Q: What is the target, and what does the starting design look like?

A: The target is a DUF3253 domain-containing protein from Actinomycetes, possibly just one domain of it: MPSGAAPEARWCSGACRRAKLTSLDRELESRLRERLATLSASVTLCPSEIARQVGSDGDGHGDWRELMEPTRRAARRLVAEGVAEITQRGAVVDPSTARGPIRIRPAR

The binder is an antibody Fv, with these chains: VH: DVQLVESGGGLVQPGGSRKLSCAASGFTFSDHDMHWVRQAPEKGLEWVAYIYFNGKKQYYADTVKGRFTISRDNPKNTLFLQMTSLRSEDTAMYYCARDYFGEDNRLIPLDVWGAGTTVTVSS VL: DIQLTQSPASLAVSLGQRVTISCRASESLTRYGKEDLQWYQQKPGQPPKLLIYAGSNLQSGVPARFSGSGSGTDFSLNIHPVEEDDIAMYFCQQYRSGVVTFGGGTKLEIK

Computed backbone of the complex, before any changes:
């Protein structure tokens, strides 16, 4: 692993990457986790449901559309934890290679 | 089909007030952010305001802050613009427009516009 | 806030020629690998109509002779071949952080 001044995002462990999350990143992840916990296994949600809700309730973060990519990143973190799955057209996909619109559901 | 119909324009004195309406049909109104955009005679487009799909947040152009209020009545599929302290510079065609957001995560700004309603501020 | 500068302000071209309309932003419009820049057409006496969204995506029902390109601060709308139906004003638009901005417009005429 590179030492010293290396860019932290490239060389960070999972725990290190979580330490760099903003309060907004943590809020998005928490809201997504809570919402998934209430869904039945067959129900999916669009990332916009979380982004629009958090954007409506929060101050000083600009338009909810700017929360879409942070929300997708939160979903990928929950997939890594085994809490969520990301689907496209009804099929579970690999978050690292998925392209285009996604949906999120509780992990089975 | 998707349709937006503005109304409430007309002649008004400087310092007066006017409330514009925009009736929406052909889509689920409460799923979409909405805008007002204006165009002075022989001029370009000037964004005025927009409001979140659920009505909880509003944004305004600096030129209208404190004088104009955007609002919506989702059960009635209607968007509003309350204008006060009107000035000659507010003379324009006023359009309402929709931001499209679909379940496919596409965000398409101002994808549908109404035909507009004219406000003329003159003594 | 972000300012959009369009050029030229007006132009006249022959039918069948290529038109390029420029839009320059005062700061980058790139966000998460996507361009927050739209193009609208406004024919005389009509409301604006969306042509291009997110820099280069053609809106449904818009002829393929329209295209958008560019990134960061420099964007272009291209029309080729120009047809008589293309006589209109053209506007670029962005929105970011709760503020929406239009370019000053470009008037297209046919010689």
């Amino acid at each position: 692993m590179p030492s010293g001044a290396a860019p932290e995002a490239r060389w960070c462990s999972g725990a290190c990457r979580r330490a760099k999350l903003t309060s907004l990143d943590r809020e998005l992840e928490s809201r997504l986790r809570e919402r998934l916990a209430t869904l039945s296994a067959s129900v999916t949600l669009c990332p916009s449901e979380i982004a629009r809700q958090v954007g409506s309730d929060g101050d000083g973060h600009g338009d909810w559309r700017e929360l879409m990519e942070p929300t997708r990143r939160a979903a990928r973190r929950l997939v890594a934890e085994g809490v969520a799955e990301i689907t496209q057209r009804g099929a579970v996909v690999d978050p690292s290679t998925a392209r285009g619109p996604i949906r999120i559901r509780p992990a089975r | 089909d998707v349709q937006l119909v503005e109304s409430g324009g007309g002649l008004v004195q400087p310092g007066g007030s006017r409330k514009l309406s925009c009736a929406a049909s052909g889509f689920t109104f409460s799923d979409h952010d909405m805008h007002w955009v204006r165009q002075a005679p022989e001029k370009g487009l000037e964004w005025v305001a927009y409001i979140y799909f659920n009505g909880k947040k509003q944004y305004y152009a600096d030129t209208v802050k404190g004088r104009f209020t955007i609002s919506r009545d989702n059960p009635k599929n209607t968007l509003f613009l309350q204008m006060t302290s009107l000035r000659s510079e507010d003379t324009a065609m006023y359009y309402c427009a929709r931001d499209y957001f679909g379940e496919d995560n596409r965000l398409i700004p101002l994808d549908v516009w109404g035909a507009g309603t004219t406000v003329t501020v003159s003594s | 806030d972000i300012q959009l500068t369009q050029s030229p302000a007006s132009l006249a071209v022959s039918l069948g020629q290529r038109v390029t309309i420029s839009c320059r932003a005062s700061e980058s419009l790139t966000r998460y690998g996507k361009e927050d820049l739209q193009w609208y057409q406004q024919k005389p006496g009509q409301p604006p109509k969306l042509l291009i969204y997110a820099g280069s995506n053609l809106q449904s029902g818009v002829p393929a002779r329209f295209s958008g390109s560019g990134s960061g601060t420099d964007f272009s709308l291209n029309i080729h071949p120009v047809e008589e139906d293309d006589i209109a004003m053209y506007f670029c638009q962005q929105y970011r952080s709760g503020v929406v901005t239009f370019g000053g417009g470009t008037k297209l005429e046919i010689k």

Numbering is sequential along each chain. Every structure and outcome here is a computed view of the interface, not a laboratory finding.

Q: How does it sit on the target?

A: VH covers a largely helical stretch from target R52 to M68. Its CDR-H2 lies along target S56 and the loop beyond, VH D33 and D99 form salt bridges with target R65, and CDR-H3 reaches across target W64 toward P101. VL meets the helix around target R65, E66 and E69.

Q: Start with VH F101M. Does binding go up, go down or stay flat?

A: Flat, by prediction. In CDR-H3, the phenylalanine rests against target C46, S48, W64 and M68. Methionine keeps W64 and trades the others for R52. A flexible, nonpolar side chain apparently serves as well as a ring here. The starting design remains the running best.

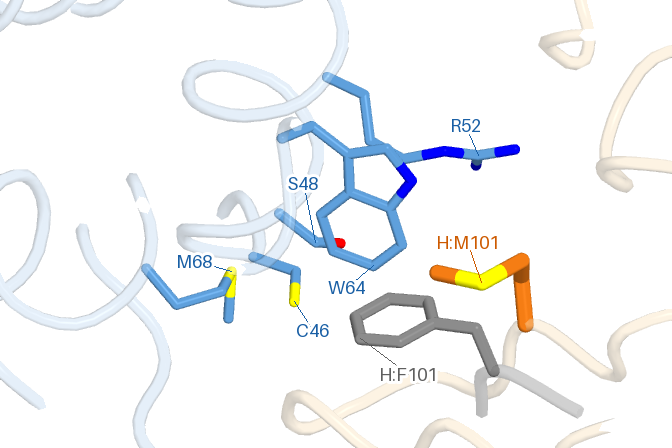
VH F101M beside target C46, S48, R52, W64 and M68, with the old side chain gray, the new one orange and the target's residues blue. Each close-up shows one of several predicted models, with close polar atoms joined by dashes; the text goes by what most predictions agree on, which may be fewer bonds.

Q: If VH K57M were made, would binding suffer?

A: Yes, predicted binding suffers badly. This CDR-H2 lysine lies against target S56 and hydrogen-bonds to the backbone of G55 and G58, where a helix gives way to a loop. Methionine has similar reach but no charged amino group to offer backbone oxygens, which may be why no reliable complex emerges. The lysine stays.

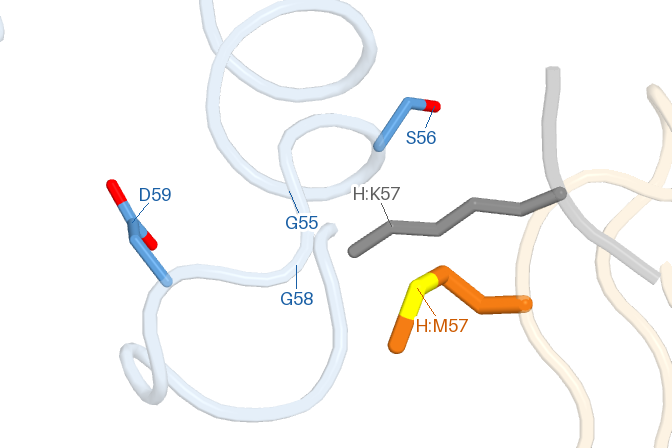
VH K57M near target G55, S56, G58 and D59.

Q: Assess whether VH D33G damages binding.

A: It does, severely, in the prediction. The CDR-H1 aspartate hydrogen-bonds to target W64 as well as pairing with R65. Glycine has no side chain for either job, and the binder's placement becomes uncertain. That suggests the carboxylate anchors these neighboring target residues, and the mutation is dropped.

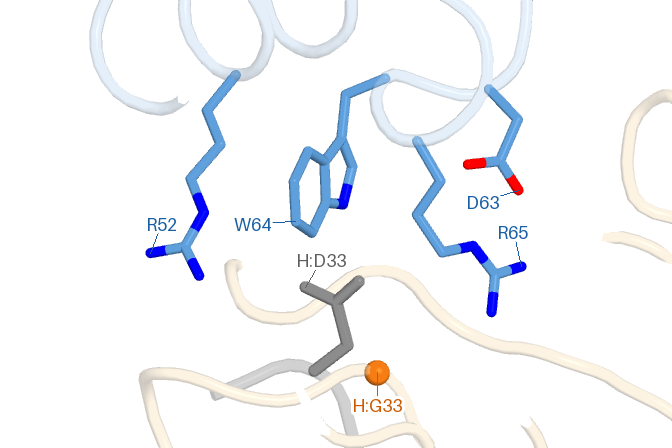
VH D33G with target R52, D63, W64 and R65.

Q: With VL R96Y, would the binder hold on more firmly?

A: No, it is expected to hold about as firmly as before. This CDR-L3 arginine only grazes target E66, and so does tyrosine. Opposite charges so loosely associated probably contribute little. The running best is unchanged.

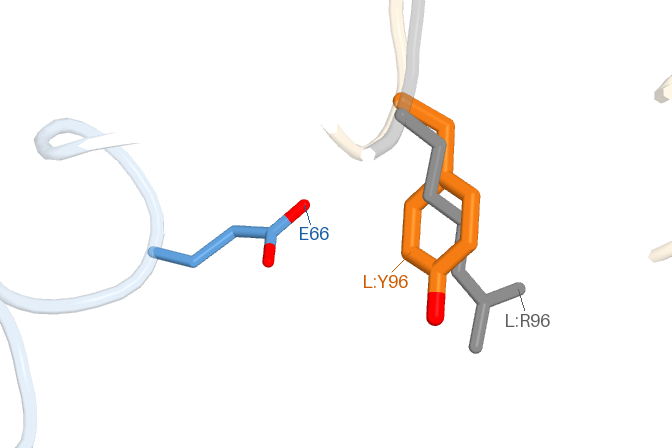
VL R96Y next to target E66.

Q: Does the binder bind better with VL Y95F?

A: Yes, better, as modelled. The CDR-L3 tyrosine both leans on target R65 and hydrogen-bonds to it. Phenylalanine, lacking the hydroxyl, keeps only the ring contact, and VH Y50 picks up a hydrogen bond to R65. Meanwhile VH F101 loses touch with target C46 and W64. Removing the hydroxyl may let R65 settle more comfortably among its partners, though the contacts alone don't establish that. This becomes the running best.

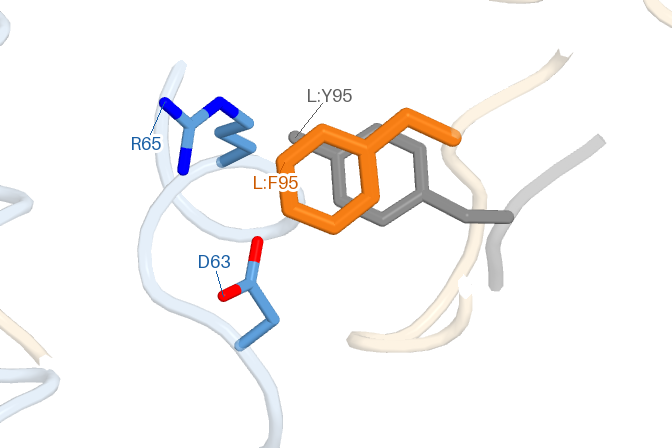
VL Y95F beside target D63 and R65.

Q: Does VH Y52Q leave binding intact?

A: No, it greatly impairs computed binding. This CDR-H2 tyrosine fits against target S56 and W64 and hydrogen-bonds to the W64 backbone. With glutamine, there is no dependable docking arrangement. Glutamine can form hydrogen bonds too, so the likely loss is the broad, rigid ring that fills the space and positions the hydroxyl. The tyrosine stays.

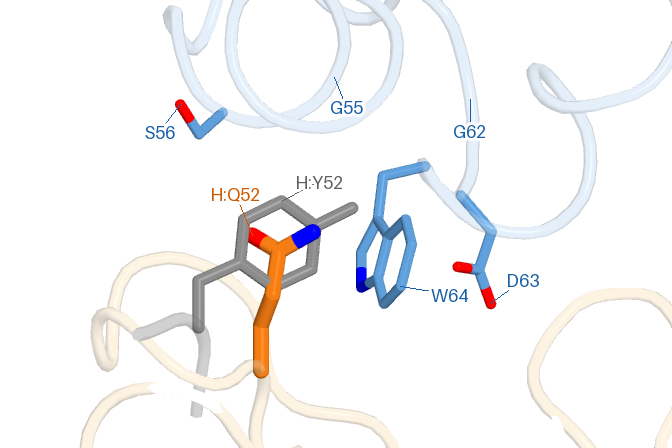
VH Y52Q among target G55, S56, G62, D63 and W64.

Q: Take VH K57L with VH Y59T: up, down or flat?

A: Far down, the prediction says. In the running best, VH K57 bonds to the backbone of target G55, G58 and G62, while its CDR-H2 neighbor Y59 touches target D63 and bonds to its backbone. Leucine cannot make the lysine's bonds, threonine is much shorter than tyrosine, and no convincing complex forms. Losing the lysine could suffice, judging by VH K57M, but the threonine's share is unknown. Neither is kept.

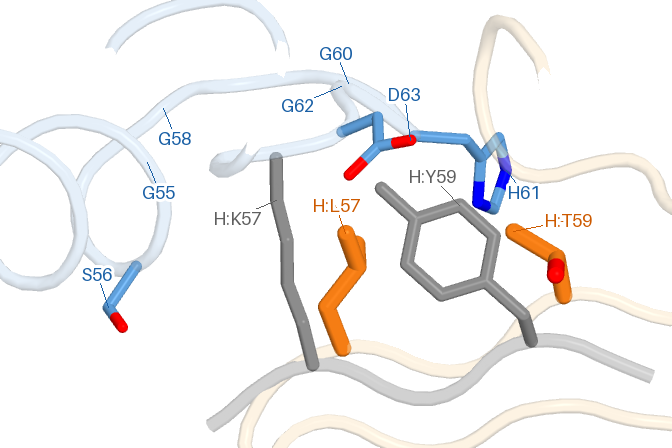
VH K57L and Y59T along target G55, S56, G58, G62 and D63.

Q: Would binding suffer if VH D104G and VL R96P were made together?

A: Yes, it is predicted to suffer. VH D104, in CDR-H3, brushes target P101, and glycine makes no lasting contact. Proline at VL 96 skims target D63 and E66, but E66 loses its salt bridge with VL R31 and its bond to the VL S97 backbone. Since tyrosine is tolerated at VL 96, proline's constrained backbone may be distorting CDR-L3, although glycine could also loosen CDR-H3. Both are discarded.

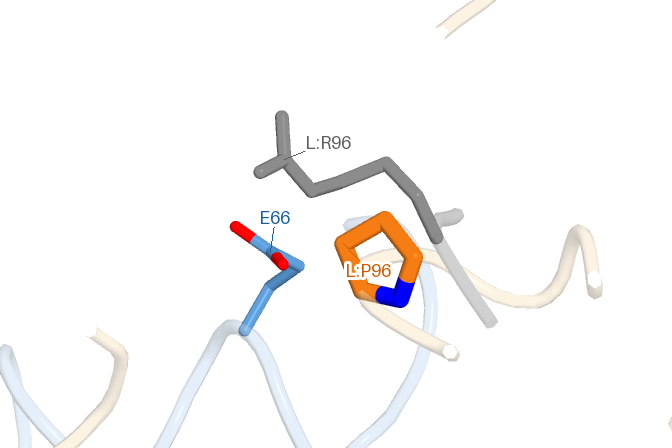
VL R96P next to target E66.

Q: Assess whether VH F53W combined with VL S97N harms binding.

A: It doesn't; modelled binding improves. In CDR-H2, phenylalanine lies against target R52, and the larger tryptophan covers S56 too. In CDR-L3, asparagine preserves the backbone hydrogen bond to target E66 and fits more closely against it. VH K57 also gains contact with target S56, and VL Y32 bonds to the target R65 backbone. Fuller surface coverage plausibly helps, but neither mutation can be credited alone. Both enter the running best.

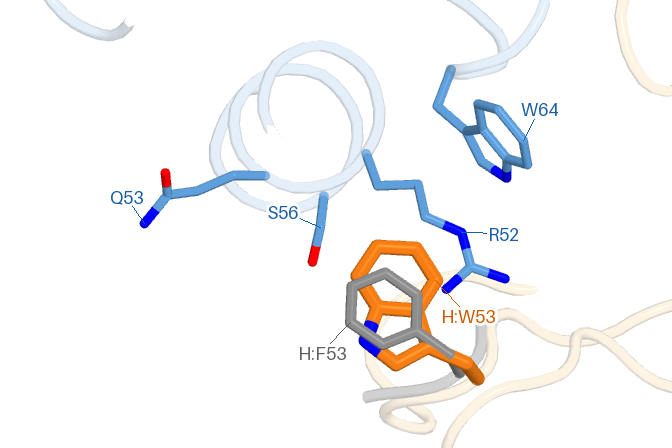
VH F53W with target R52, Q53, S56 and W64.

Q: Would VL N97K give a firmer hold?

A: No, the expected hold is about the same. Lysine retains the backbone bond to target E66 but gives up asparagine's snug contact. It makes no salt bridge to E66 itself, though neighboring VL R96 gains one. Adding positive charge near an acid evidently need not pay, and asparagine stays.

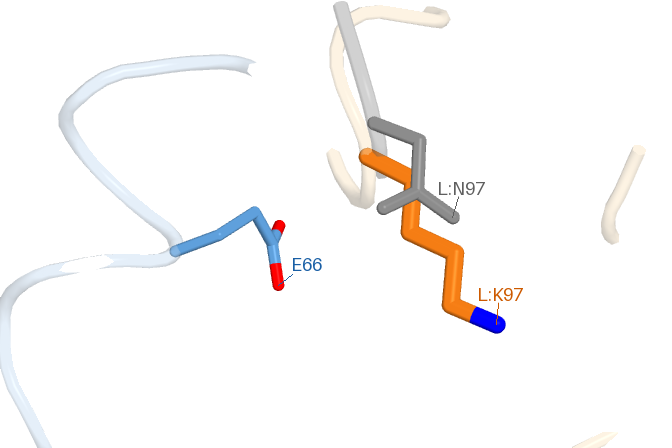
VL N97K beside target E66.

Q: Is binding better with VH Y50N?

A: No, it is computed to be about the same. The CDR-H2 tyrosine hydrogen-bonds to target D63 and R65 and rests on the latter, while the shorter asparagine has no persistent target contact. Elsewhere, VH F101 gains contact with target W64 and VH L107 with R65, which may compensate. A well-connected residue can still be replaceable. The running best keeps its tyrosine.

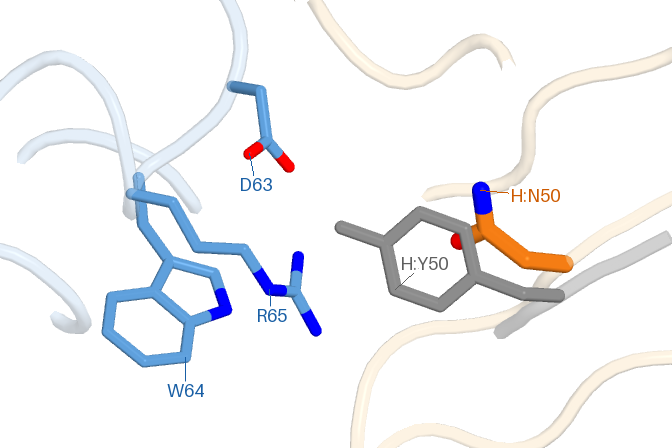
VH Y50N near target D63, W64 and R65.

Q: Does binding survive VH K56R?

A: Yes, essentially untouched in the prediction. In the running best, this CDR-H2 lysine only just reaches target S56 and D57. Arginine forms a salt bridge with D57, but VL R31 ends up near the like charge of target R65, and VL Y32 loses its bond to the R65 backbone. The changes may cancel, or the bridge may be worth little. It is not carried forward.

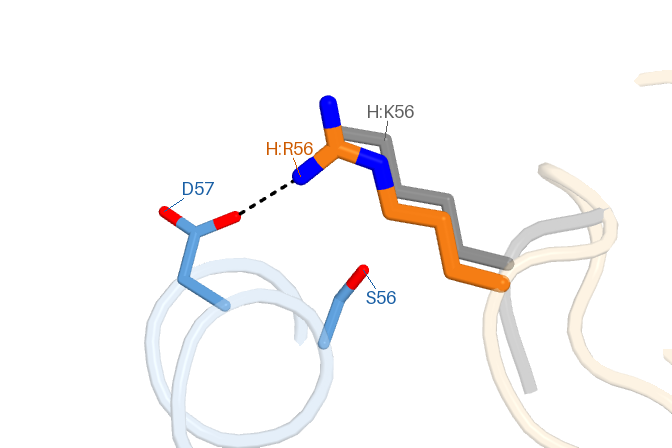
VH K56R with target S56 and D57.

Q: And VL N97Y: up, down or flat?

A: Predicted flat. Tyrosine keeps both the backbone bond and the close fit to target E66. VL R96 gains a salt bridge with E66, while VL Y32 loses its bond to target R65. Asparagine, lysine and tyrosine all fare alike, probably because the main chain supplies the hydrogen bond. Asparagine remains.

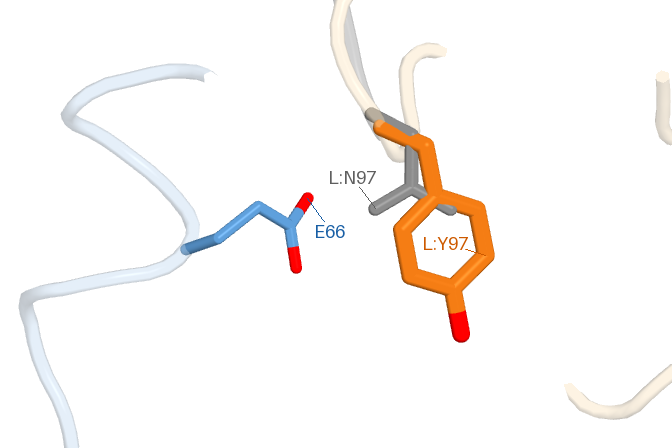
VL N97Y against target E66.

Q: If VH Y50S and VH K57Q were both made, would binding suffer?

A: Yes, the computed loss is large. Neither new residue keeps hold of the target, so the tyrosine's bonds to target D63 and R65 disappear along with the lysine's to G55 and G58. VH Y59 also lets go of target D63. Because VH Y50N is tolerated and VH K57M is not, the lysine is the likelier cause, though this pair doesn't isolate it. Neutral glutamine may be no substitute for a charged tip. The running best stands.

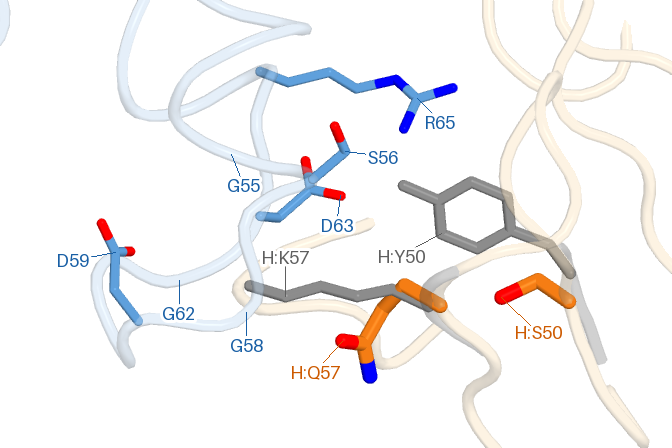
VH Y50S and K57Q with target G55, S56, G58, D63 and R65.

Q: Assess whether VH D33L plus VH Y50W damages binding.

A: It does; predicted binding falls steeply, and the complex cannot be placed with any certainty. By now VH D33 bridges to target R52 as well as R65, and still bonds to W64. Leucine puts a nonpolar group between those arginines, while tryptophan may crowd target D63 and R65, the tyrosine's partners. The result agrees with VH D33G, but the tryptophan could share the blame. Neither is adopted.

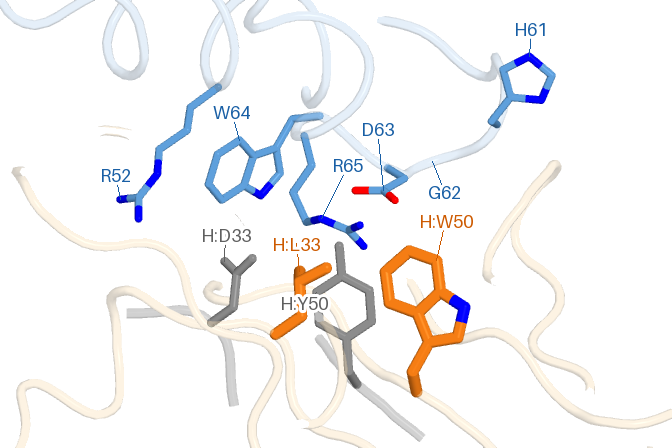
VH D33L and Y50W among target R52, D63, W64 and R65.

Q: Would the binder hold on more firmly with VH P109T?

A: Yes, more firmly, according to the prediction. Neither proline nor threonine at this CDR-H3 position stays in contact with the target, but the surrounding loop rearranges. VH D104 settles against target P101, and VH N105 takes over from L107 against target W64. Lifting proline's backbone restriction may let the loop fit better. The contacts explain this only partly, since VL Y32 and N97 lose their bonds to target R65 and E66, and VH D33 nears the like-charged target D63. This is the new running best.

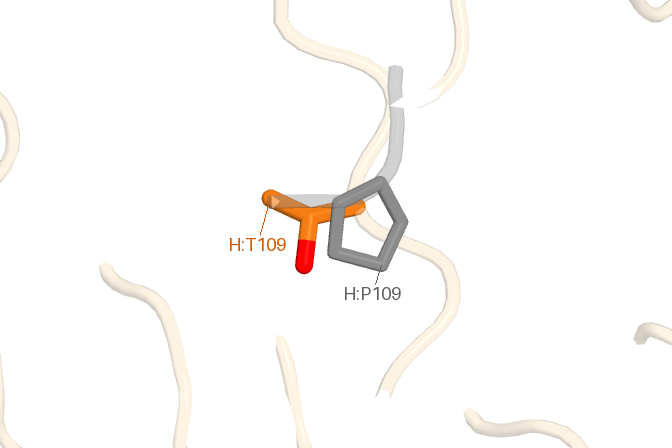
VH P109T, with no target residue near enough to be drawn.

Q: Does the binder do better with VL Y32D?

A: No, about the same, as modelled. The CDR-L1 tyrosine lies against target E69, and aspartate keeps that contact despite sharing its negative charge. This spot seems undemanding, perhaps because water can reach it. The tyrosine stays.

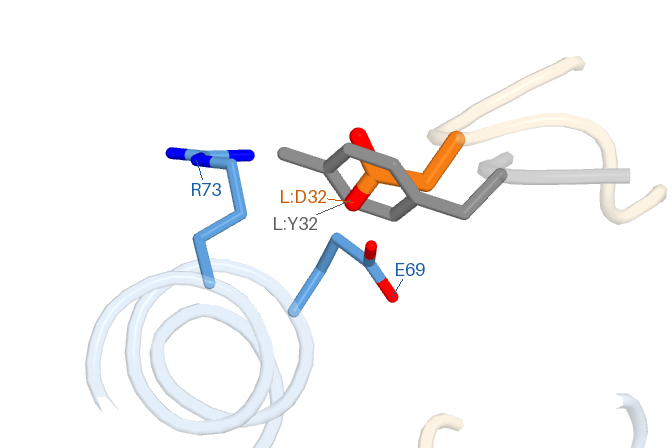
VL Y32D near target E69 and R73.

Q: Which design is best overall?

A: The one carrying VH F53W, VH P109T, VL Y95F and VL S97N: VH: DVQLVESGGGLVQPGGSRKLSCAASGFTFSDHDMHWVRQAPEKGLEWVAYIYWNGKKQYYADTVKGRFTISRDNPKNTLFLQMTSLRSEDTAMYYCARDYFGEDNRLITLDVWGAGTTVTVSS VL: DIQLTQSPASLAVSLGQRVTISCRASESLTRYGKEDLQWYQQKPGQPPKLLIYAGSNLQSGVPARFSGSGSGTDFSLNIHPVEEDDIAMYFCQQFRNGVVTFGGGTKLEIK

It is predicted to bind far better than the start, with a confidently modelled interface. VH W53 spans target R52, S56 and W64, and VL F95 now rests against target D63. In CDR-H3, VH E103, D104 and R106 form salt bridges with target R103, R72 and E69, respectively.

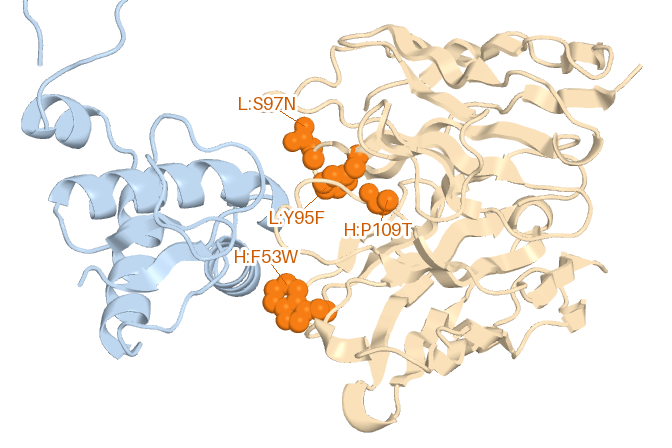
The whole final complex, with the target pale blue, the binder pale orange and the side chains that differ from the start as orange spheres.

Q: So what does this target want from a binder?

A: The predictions favor an interface centered on target W64, R65 and the helix end around G55. That means aspartate at VH 33 for W64 and R65, tyrosine at VH 52 against S56 and W64, and lysine at VH 57 for the backbone of G55 and G58. Around that core, they favor phenylalanine over tyrosine at VL 95, threonine over proline at VH 109, and tryptophan at VH 53 together with asparagine at VL 97.

Alternatives appear acceptable at VH 50, 56 and 101 and at VL 32, 96 and 97, though an extra salt bridge is no guarantee of a gain. The predictions argue against removing the charge at VH 33 or 57, losing the ring at VH 52, or combining glycine at VH 104 with proline at VL 96.